# Side-chain swaps in a minibinder against a Streptomyces primase/polymerase domain protein

The target is the DNA primase/polymerase bifunctional N-terminal domain-containing protein from Streptomyces.

Target sequence: METTNNHPILLWTPPSGHSAQLQPAGTSWDVVRVPRFIGRPALESLGGATGAVIENPIDGVLYWLIEPGAATEWDMRLLPSVEVWGATAYIEVPPVARTTGAGVHWRVPLRHDRHLTDPAALLAALKIATSAALGPREGATR

Starting binder sequence: QLPDDYDLLVRIDGRSGGVRSIVYIALVPETSSEEANRLFDQAEEIFRDSEEQRAALRRARERARELFPFPQ

A model of the two together, with the target as the first chain:
């Protein structure tokens, strides 16, 4: 337990117990909010490289967590359905044990200090998934 | 059965103290009244300086009470 005269680097943890909590983006992580139809293929592309992922089935989205500020240089025009939330955004963070259910839960649970996803890997996966989802005018591609 | 009787997504996007805040609360039948109240209490604190957003939260809280069996 750290005291007032100790300034360790604080590792973020999700809520313990049985209740979700609203927690702010912008300090321990920024949020990349992805519609599920893009997020599921992106998750498949990332495979074991992904960090933790929160799912909100009611909103139909997945949340990835990245180093704060890491998406500042992203060209969001390439990702029209994706939002990046930093300071002042609050999301519902499920308790660590809630990994299923109809409400907000961990689609990919925390694993050994790996709550963050590498921003470059995530961006690449999202670009591929977004490209694959756009293009109903071409229909079939060869 | 339709989820609109048993699901509620609350999204509040507004400014409080000169800072824009976005808050999402998702409620389902499995959500306990304790959890729902804690989430709403947190959201009201986030928007403590905005009467408009606090009024929106009160309406959402009332709607939650209508959709879920007295979770208070």
């Amino acid at each position: 337990m750290e005291t007032t005269n100790n300034h360790p680097i604080l590792l973020w943890t999700p809520p313990s117990g049985h209740s979700a909590q609203l927690q702010p983006a912008g300090t321990s992580w920024d949020v990349v909010r992805v519609p599920r139809f893009i997020g599921r293929p992106a998750l498949e592309s990332l495979g074991g490289a992904t960090g933790a992922v929160i799912e909100n089935p009611i909103d139909g989205v997945l949340y990835w967590l990245i180093e704060p500020g890491a998406a500042t240089e992203w060209d969001m025009r390439l990702l029209p359905s994706v939002e990046v939330w930093g300071a002042t955004a609050y999301i519902e963070v499920p308790p660590v044990a809630r990994t299923t259910g109809a409400g907000v839960h961990w689609r990919v649970p925390l694993r050994h200090d790996r709550h963050l996803t590498d921003p470059a890997a995530l961006l690449a996966a999202l670009k591929i998934a977004t490209s694959a989802a756009l293009g109903p005018r071409e229909g079939a591609t060869r | 059965q339709l989820p609109d009787d048993y699901d509620l997504l609350v999204r509040i996007d507004g400014r409080s103290g000169g800072v824009r805040s976005i808050v999402y609360i998702a409620l389902v039948p499995e959500t306990s009244s304790e959890e729902a109240n804690r989430l709403f209490d947190q959201a009201e604190e986030i928007f403590r300086d905005s009467e408009e957003q606090r009024a929106a939260l009160r309406r959402a809280r009332e709607r939650a009470r209508e959709l879920f069996p007295f979770p208070q």

Nothing here is measured in a lab: the structures and the effect of every swap are computed predictions.

## Leu9Asn and Ile22Thr

In the binder's first strand, Leu9 rests against the target's Asp59, and in its second, Ile22 pairs backbone to backbone with the target's Thr88 and Tyr90. What happens when both become polar?

The modelled interface improves, and this variant becomes the parent, the design on which further swaps are made. Asn9 hydrogen-bonds to Asp59, Thr22 keeps the pairing, and the binder's Tyr24 adds a backbone bond to Tyr90, though some nearby packing is lost. An amide probably suits the carboxylate better than leucine does, but this variant alone cannot separate the swaps.

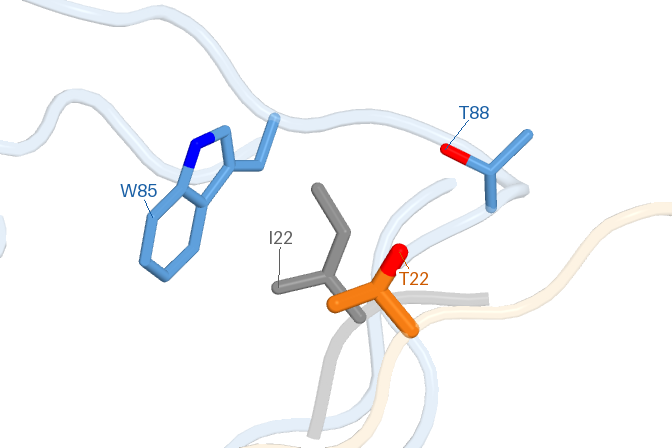
Ile22Thr beside the target's Trp85 and Thr88, with the old side chain in gray, the new one in orange and target residues in blue. Here and below, any dashes link polar atoms that lie close in one sampled model; the text counts only contacts that most of the models share.

## Arg38Ala

Arg38, on the binder's first helix, hydrogen-bonds to the target's Ser19. Does trimming it to alanine matter?

The modelled interface holds about level, and the parent stays. Ala38 makes no lasting contact with the target, so the bond to Ser19 seems to contribute little.

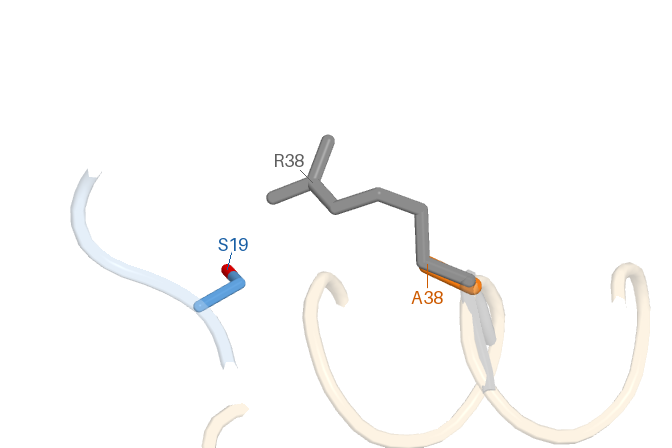
Arg38Ala next to the target's Ser19.

## Glu35Asp

On the same helix, Glu35 lies against the target's Ser19 and Ala20, hydrogen-bonds to the Ala20 backbone, and forms a salt bridge with the target's Arg98, despite the like charge of the target's Glu92 nearby. What comes of shortening it by one carbon?

The modelled interface deteriorates sharply. Asp35 keeps the salt bridge and the backbone bond, and even adds a hydrogen bond to Ser19, but no longer packs against Ala20. Glutamate's extra reach may let it satisfy these partners with better geometry.

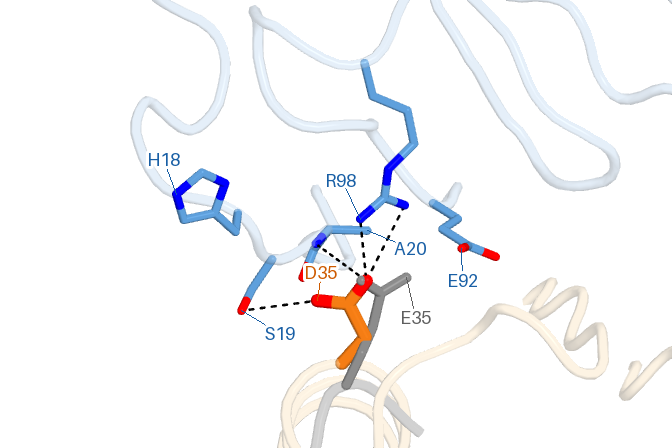
Glu35Asp among the target's His18, Ser19, Ala20, Glu92 and Arg98.

## Leu39Ser and Ile46Met

Further along the binder's helix, Leu39 sits against the target's Gln21, Leu22 and Glu92, and Ile46 against the target's Tyr90. How do a small serine and a flexible methionine fare there?

There is a large deterioration in the modelled interface, and the binder can no longer be placed reliably. Losing leucine's nonpolar bulk is a plausible cause, although the methionine may share the blame.

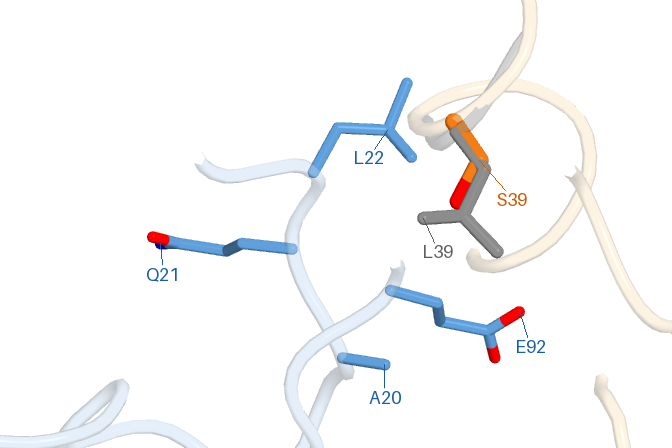
Leu39Ser, laid onto the parent's pose, with the target's Ala20, Gln21, Leu22 and Glu92.

## Leu39Ile and Gln42Trp

The binder's Leu39 and Gln42 both touch the target's Gln21 and Leu22, and Gln42 also hydrogen-bonds to the Leu22 backbone. What if leucine becomes its isomer and glutamine a large aromatic?

The modelled interface deteriorates badly, leaving no dependable pose. Isoleucine branches closer to the backbone, while tryptophan replaces the bonding amide with a bulky ring. Either could spoil the fit.

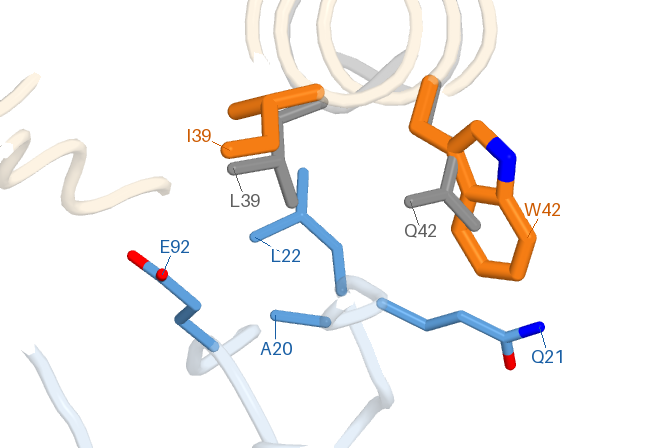
Gln42Trp and Leu39Ile, laid onto the parent's pose, with the target's Ala20, Gln21, Leu22 and Glu92.

## Glu35Phe

The binder's Glu35 makes polar bonds to the target's Ala20 and Arg98. What does a phenyl ring do in its place?

With this swap alone, the modelled interface deteriorates steeply and the binder's placement becomes uncertain. Phenylalanine can supply neither the hydrogen bond nor the salt bridge, and may also be too bulky.

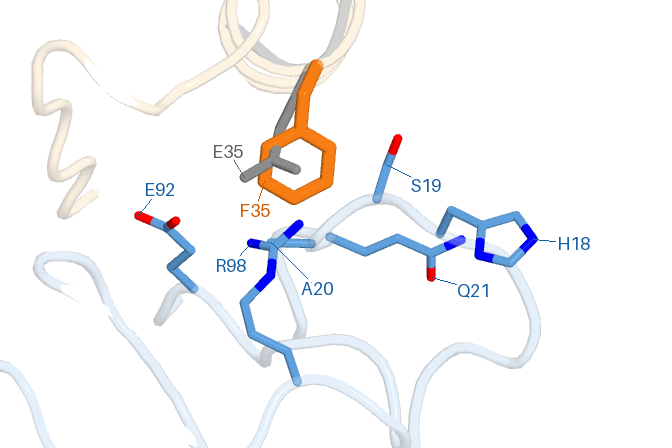
Glu35Phe, laid onto the parent's pose, with the target's His18, Ser19, Ala20, Gln21, Glu92 and Arg98.

## Asp7Tyr

Asp7, in a binder loop, leans on the target's Ile58. How does trading this small acid for an aromatic turn out?

The modelled interface improves, and Tyr7 joins the parent. Its partner is still Ile58, but a broad ring probably makes better company for that hydrocarbon side chain than a charged carboxylate does.

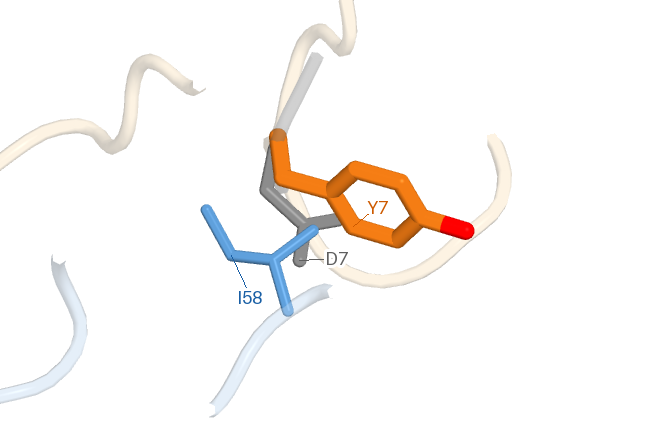
Asp7Tyr beside the target's Ile58.

## Ile25Asn

Ile25, in the binder's second strand, packs against the target's Leu22. What follows from a polar side chain of similar size?

A severe deterioration of the modelled interface follows. Asn25 only grazes the target's Leu22 and Glu92, the binder's Glu35 and Gln42 each lose some packing, and its Arg11 ends up near the like charge of the target's Arg33. The hydrophobic contact appears to help seat the surrounding interface too.

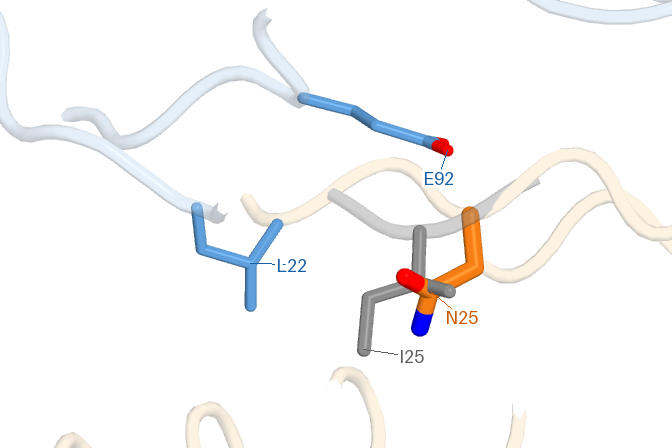
Ile25Asn with the target's Leu22 and Glu92.

## Arg38Ser and Leu39Gln

In the current parent, Arg38 just brushes the target's Ser19, while Leu39 nestles among the target's Ala20, Gln21, Leu22 and Glu92. What do two neutral polar replacements bring?

The modelled interface deteriorates greatly, and no trustworthy pose emerges. Since alanine is tolerated at binder position 38, suspicion falls on putting an amide where leucine packs, though that swap is not tested alone.

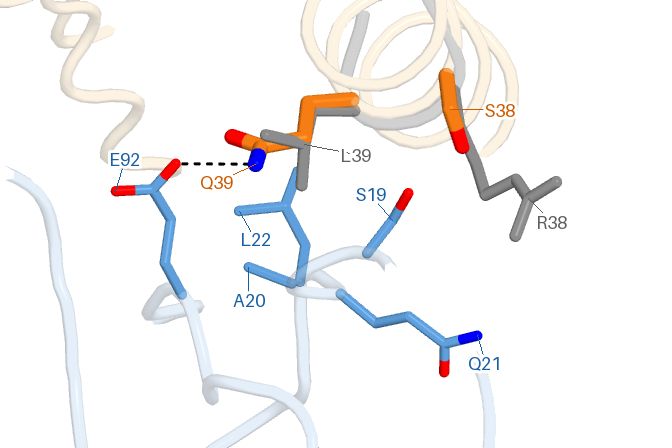
Leu39Gln and Arg38Ser with the target's Ser19, Ala20, Gln21, Leu22 and Glu92.

## Val23Phe and Glu30Leu

The binder's strand residue Val23 touches the target's Leu22 and Tyr90, and the binder's loop residue Glu30 hydrogen-bonds to the backbone of the target's Ala102. What is the effect of adding hydrophobic surface at both?

The modelled interface deteriorates heavily, with the binder's position unresolved. Phenylalanine may overfill valine's space, and leucine's side chain cannot make the hydrogen bond, so both are suspects.

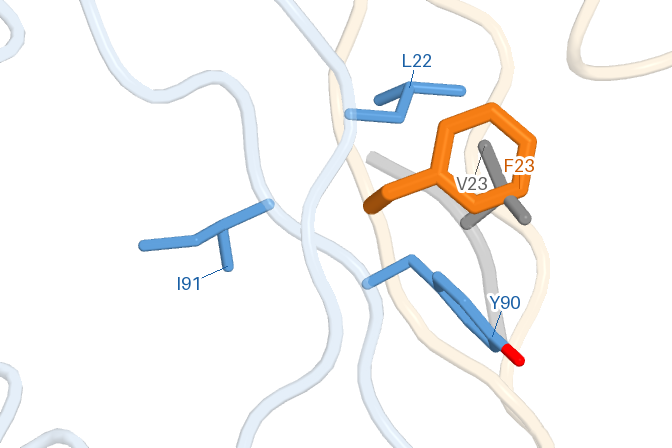
Val23Phe, laid onto the parent's pose, with the target's Leu22, Tyr90 and Ile91.

## Val23Tyr and Gln42Met

The binder's Val23 and Gln42 both meet the target's Leu22, one from the strand and one from the helix. Where do tyrosine and methionine lead?

They lead to a far poorer modelled interface and no settled pose. Crowding by a ring at position 23 would fit both aromatic variants, but methionine also gives up glutamine's hydrogen bond.

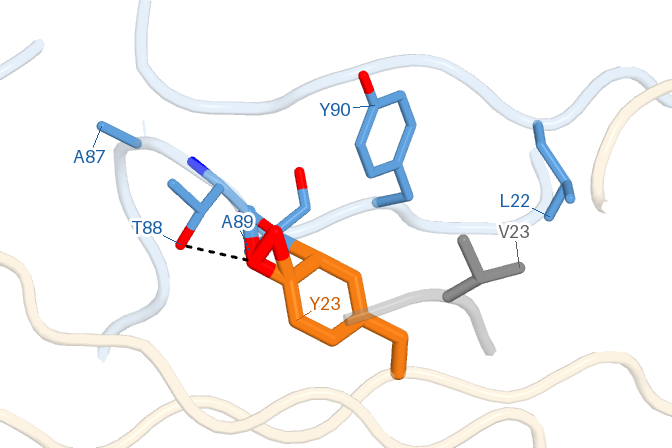
Val23Tyr with the target's Leu22, Ala87, Thr88, Ala89 and Tyr90.

## Glu35Asn

The binder's Glu35 spans the target's Ser19, Ala20 and Arg98. How does a short, neutral amide compare?

The modelled interface deteriorates, though not drastically. Asn35 still touches Ser19 and bonds to the Ala20 backbone, but trades the Arg98 salt bridge for a hydrogen bond and, like aspartate, loses the packing against Ala20. Aspartate keeps the charge yet suffers a larger setback, which suggests that charge without reach is not enough.

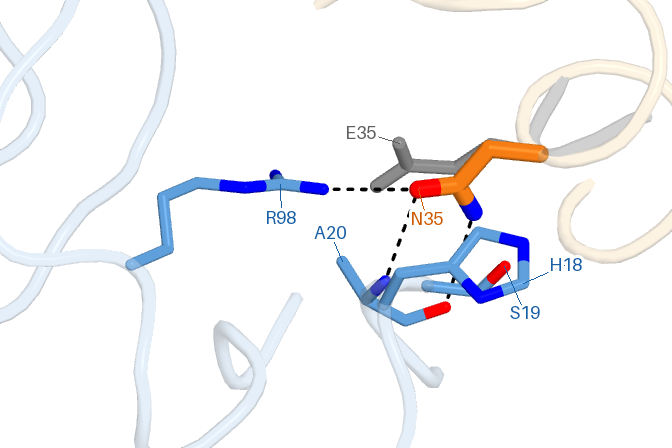
Glu35Asn among the target's His18, Ser19, Ala20 and Arg98.

## Ser32Pro

Ser32 lies in a binder loop and has no regular partner on the target. Does proline make a difference there?

It does: the modelled interface improves, and Pro32 is carried forward. Proline makes no steady contact either, so contacts do not explain the gain. Its ring may stiffen the loop leading into the helix.

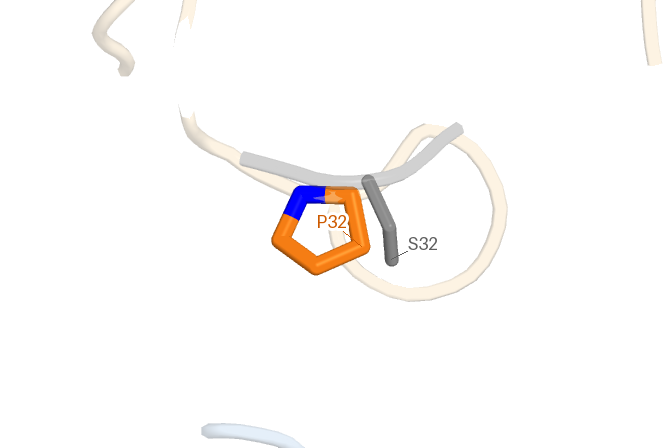
Ser32Pro, with no target residue near enough to be drawn.

## Thr22Ile

The binder's Thr22 pairs through its backbone with the target's Thr88 and Tyr90. What happens when the starting isoleucine returns?

The modelled interface is essentially unchanged, and the parent keeps threonine. Ile22 makes the same backbone bonds. This suggests that Asn9 accounts for the first variant's gain, although the parent has changed since then.

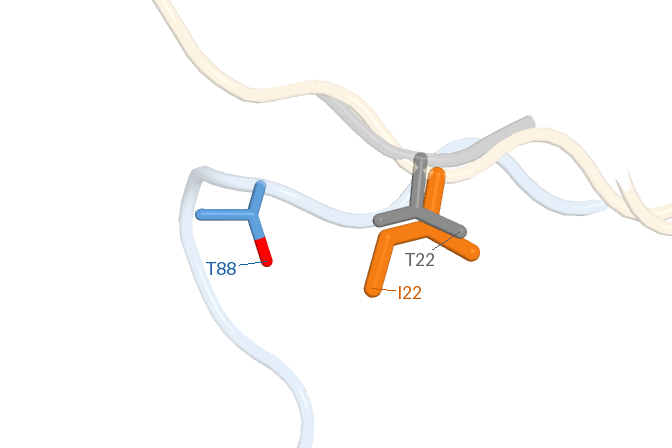
Thr22Ile beside the target's Thr88.

## Glu35Asn and Gln42Leu

The binder's Glu35 and Gln42 hydrogen-bond to the target's backbone at Ala20 and Leu22, respectively. What results from changing them together?

The modelled interface deteriorates markedly, and the pose cannot be trusted. The setback is larger than for Glu35Asn alone on the previous parent, hinting that the loss of the Gln42 amide has its own cost.

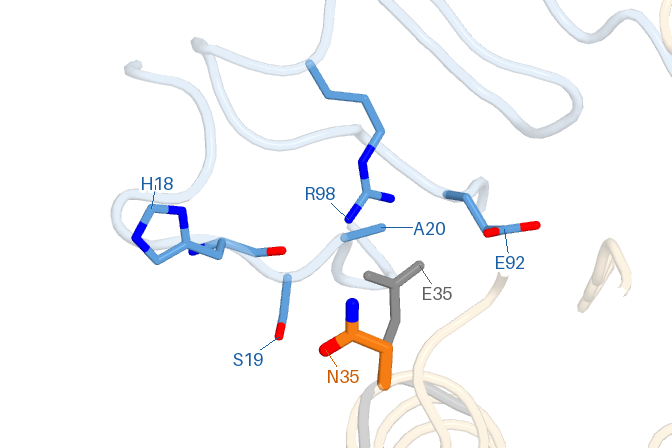
Glu35Asn, laid onto the parent's pose, with the target's His18, Ser19, Ala20, Glu92 and Arg98.

## Tyr7Phe and Arg20Ile

The binder's Tyr7 rests on the target's Ile58, while Arg20, in the binder's second strand, skims the target's Thr88. What if one loses its hydroxyl and the other becomes a branched hydrocarbon?

The modelled interface deteriorates. Phe7 still rests on Ile58 and Ile20 still skims Thr88, so the contacts reveal neither the cause nor the swap responsible.

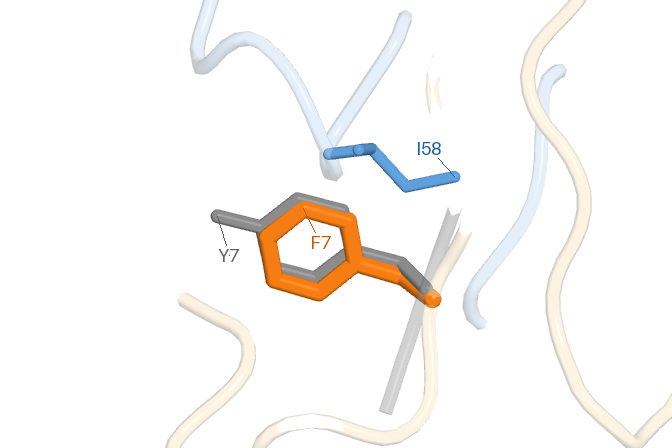
Tyr7Phe beside the target's Ile58.

## Ala26Val and Pro69Gly

Ala26, in the binder's second strand, hydrogen-bonds through its backbone to the target's Glu92, while Pro69, near the binder's C-terminus, has no consistent target contact. How do a larger side chain and a looser tail play out?

The modelled interface improves, and both swaps enter the parent. Val26 keeps the backbone bond and now reaches the target's Ile58, and the binder's Glu30 regains its bond to the target's Ala102. The added packing is a likely reason, but Gly69 may contribute.

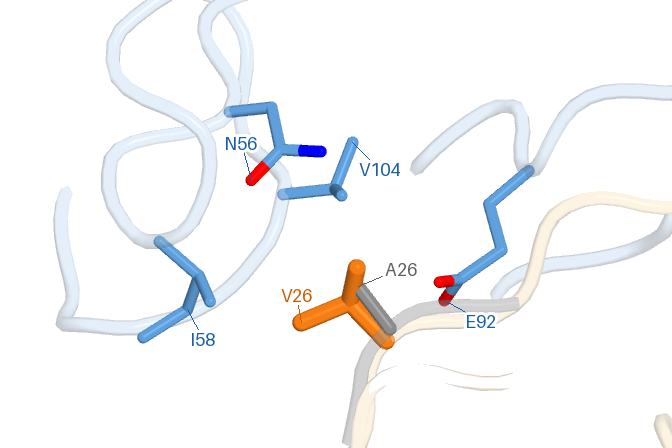
Ala26Val with the target's Asn56, Ile58, Glu92 and Val104.

## What this target wants from a binder

The best design carries Asp7Tyr, Leu9Asn, Ile22Thr, Ala26Val, Ser32Pro and Pro69Gly. Its modelled interface is confidently predicted and greatly improved over the start.

Final binder sequence: QLPDDYYLNVRIDGRSGGVRSTVYIVLVPETPSEEANRLFDQAEEIFRDSEEQRAALRRARERARELFGFPQ

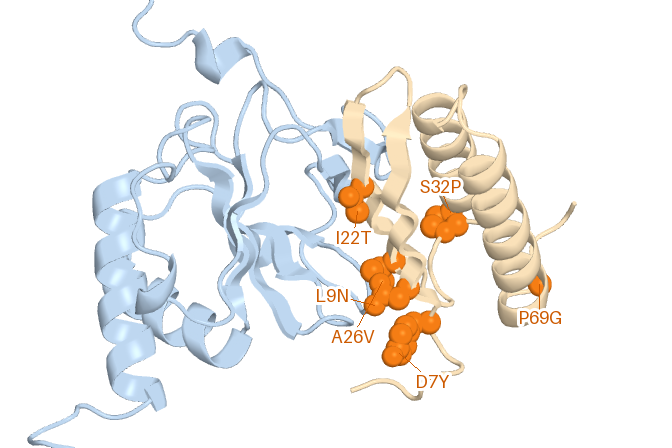
The whole final complex, with the target in pale blue, the binder in pale orange and side chains that differ from the start as orange spheres.

The predictions favor a binder strand that pairs with the target's backbone at Thr88 and Tyr90, with threonine or isoleucine serving equally at binder position 22. Around the target's Leu22 they favor the binder's aliphatic Val23, Ile25 and Leu39, together with the amide of Gln42. Binder position 35 does best with glutamate, which offers both reach and charge toward the target's Ala20 and Arg98.

At the target's Ile58 and Asp59, the predictions favor matching chemistry: the binder's Tyr7 and probably Val26 against the isoleucine, and Asn9 toward the aspartate. Proline is preferred at binder position 32, and the arginine at 38 is dispensable.

The swaps to avoid in the binder are a shorter or aromatic residue at 35 and a polar one like asparagine at 25. Rings at 23 and replacements of Leu39 or Gln42 also look unfavorable, though that evidence comes only from paired swaps.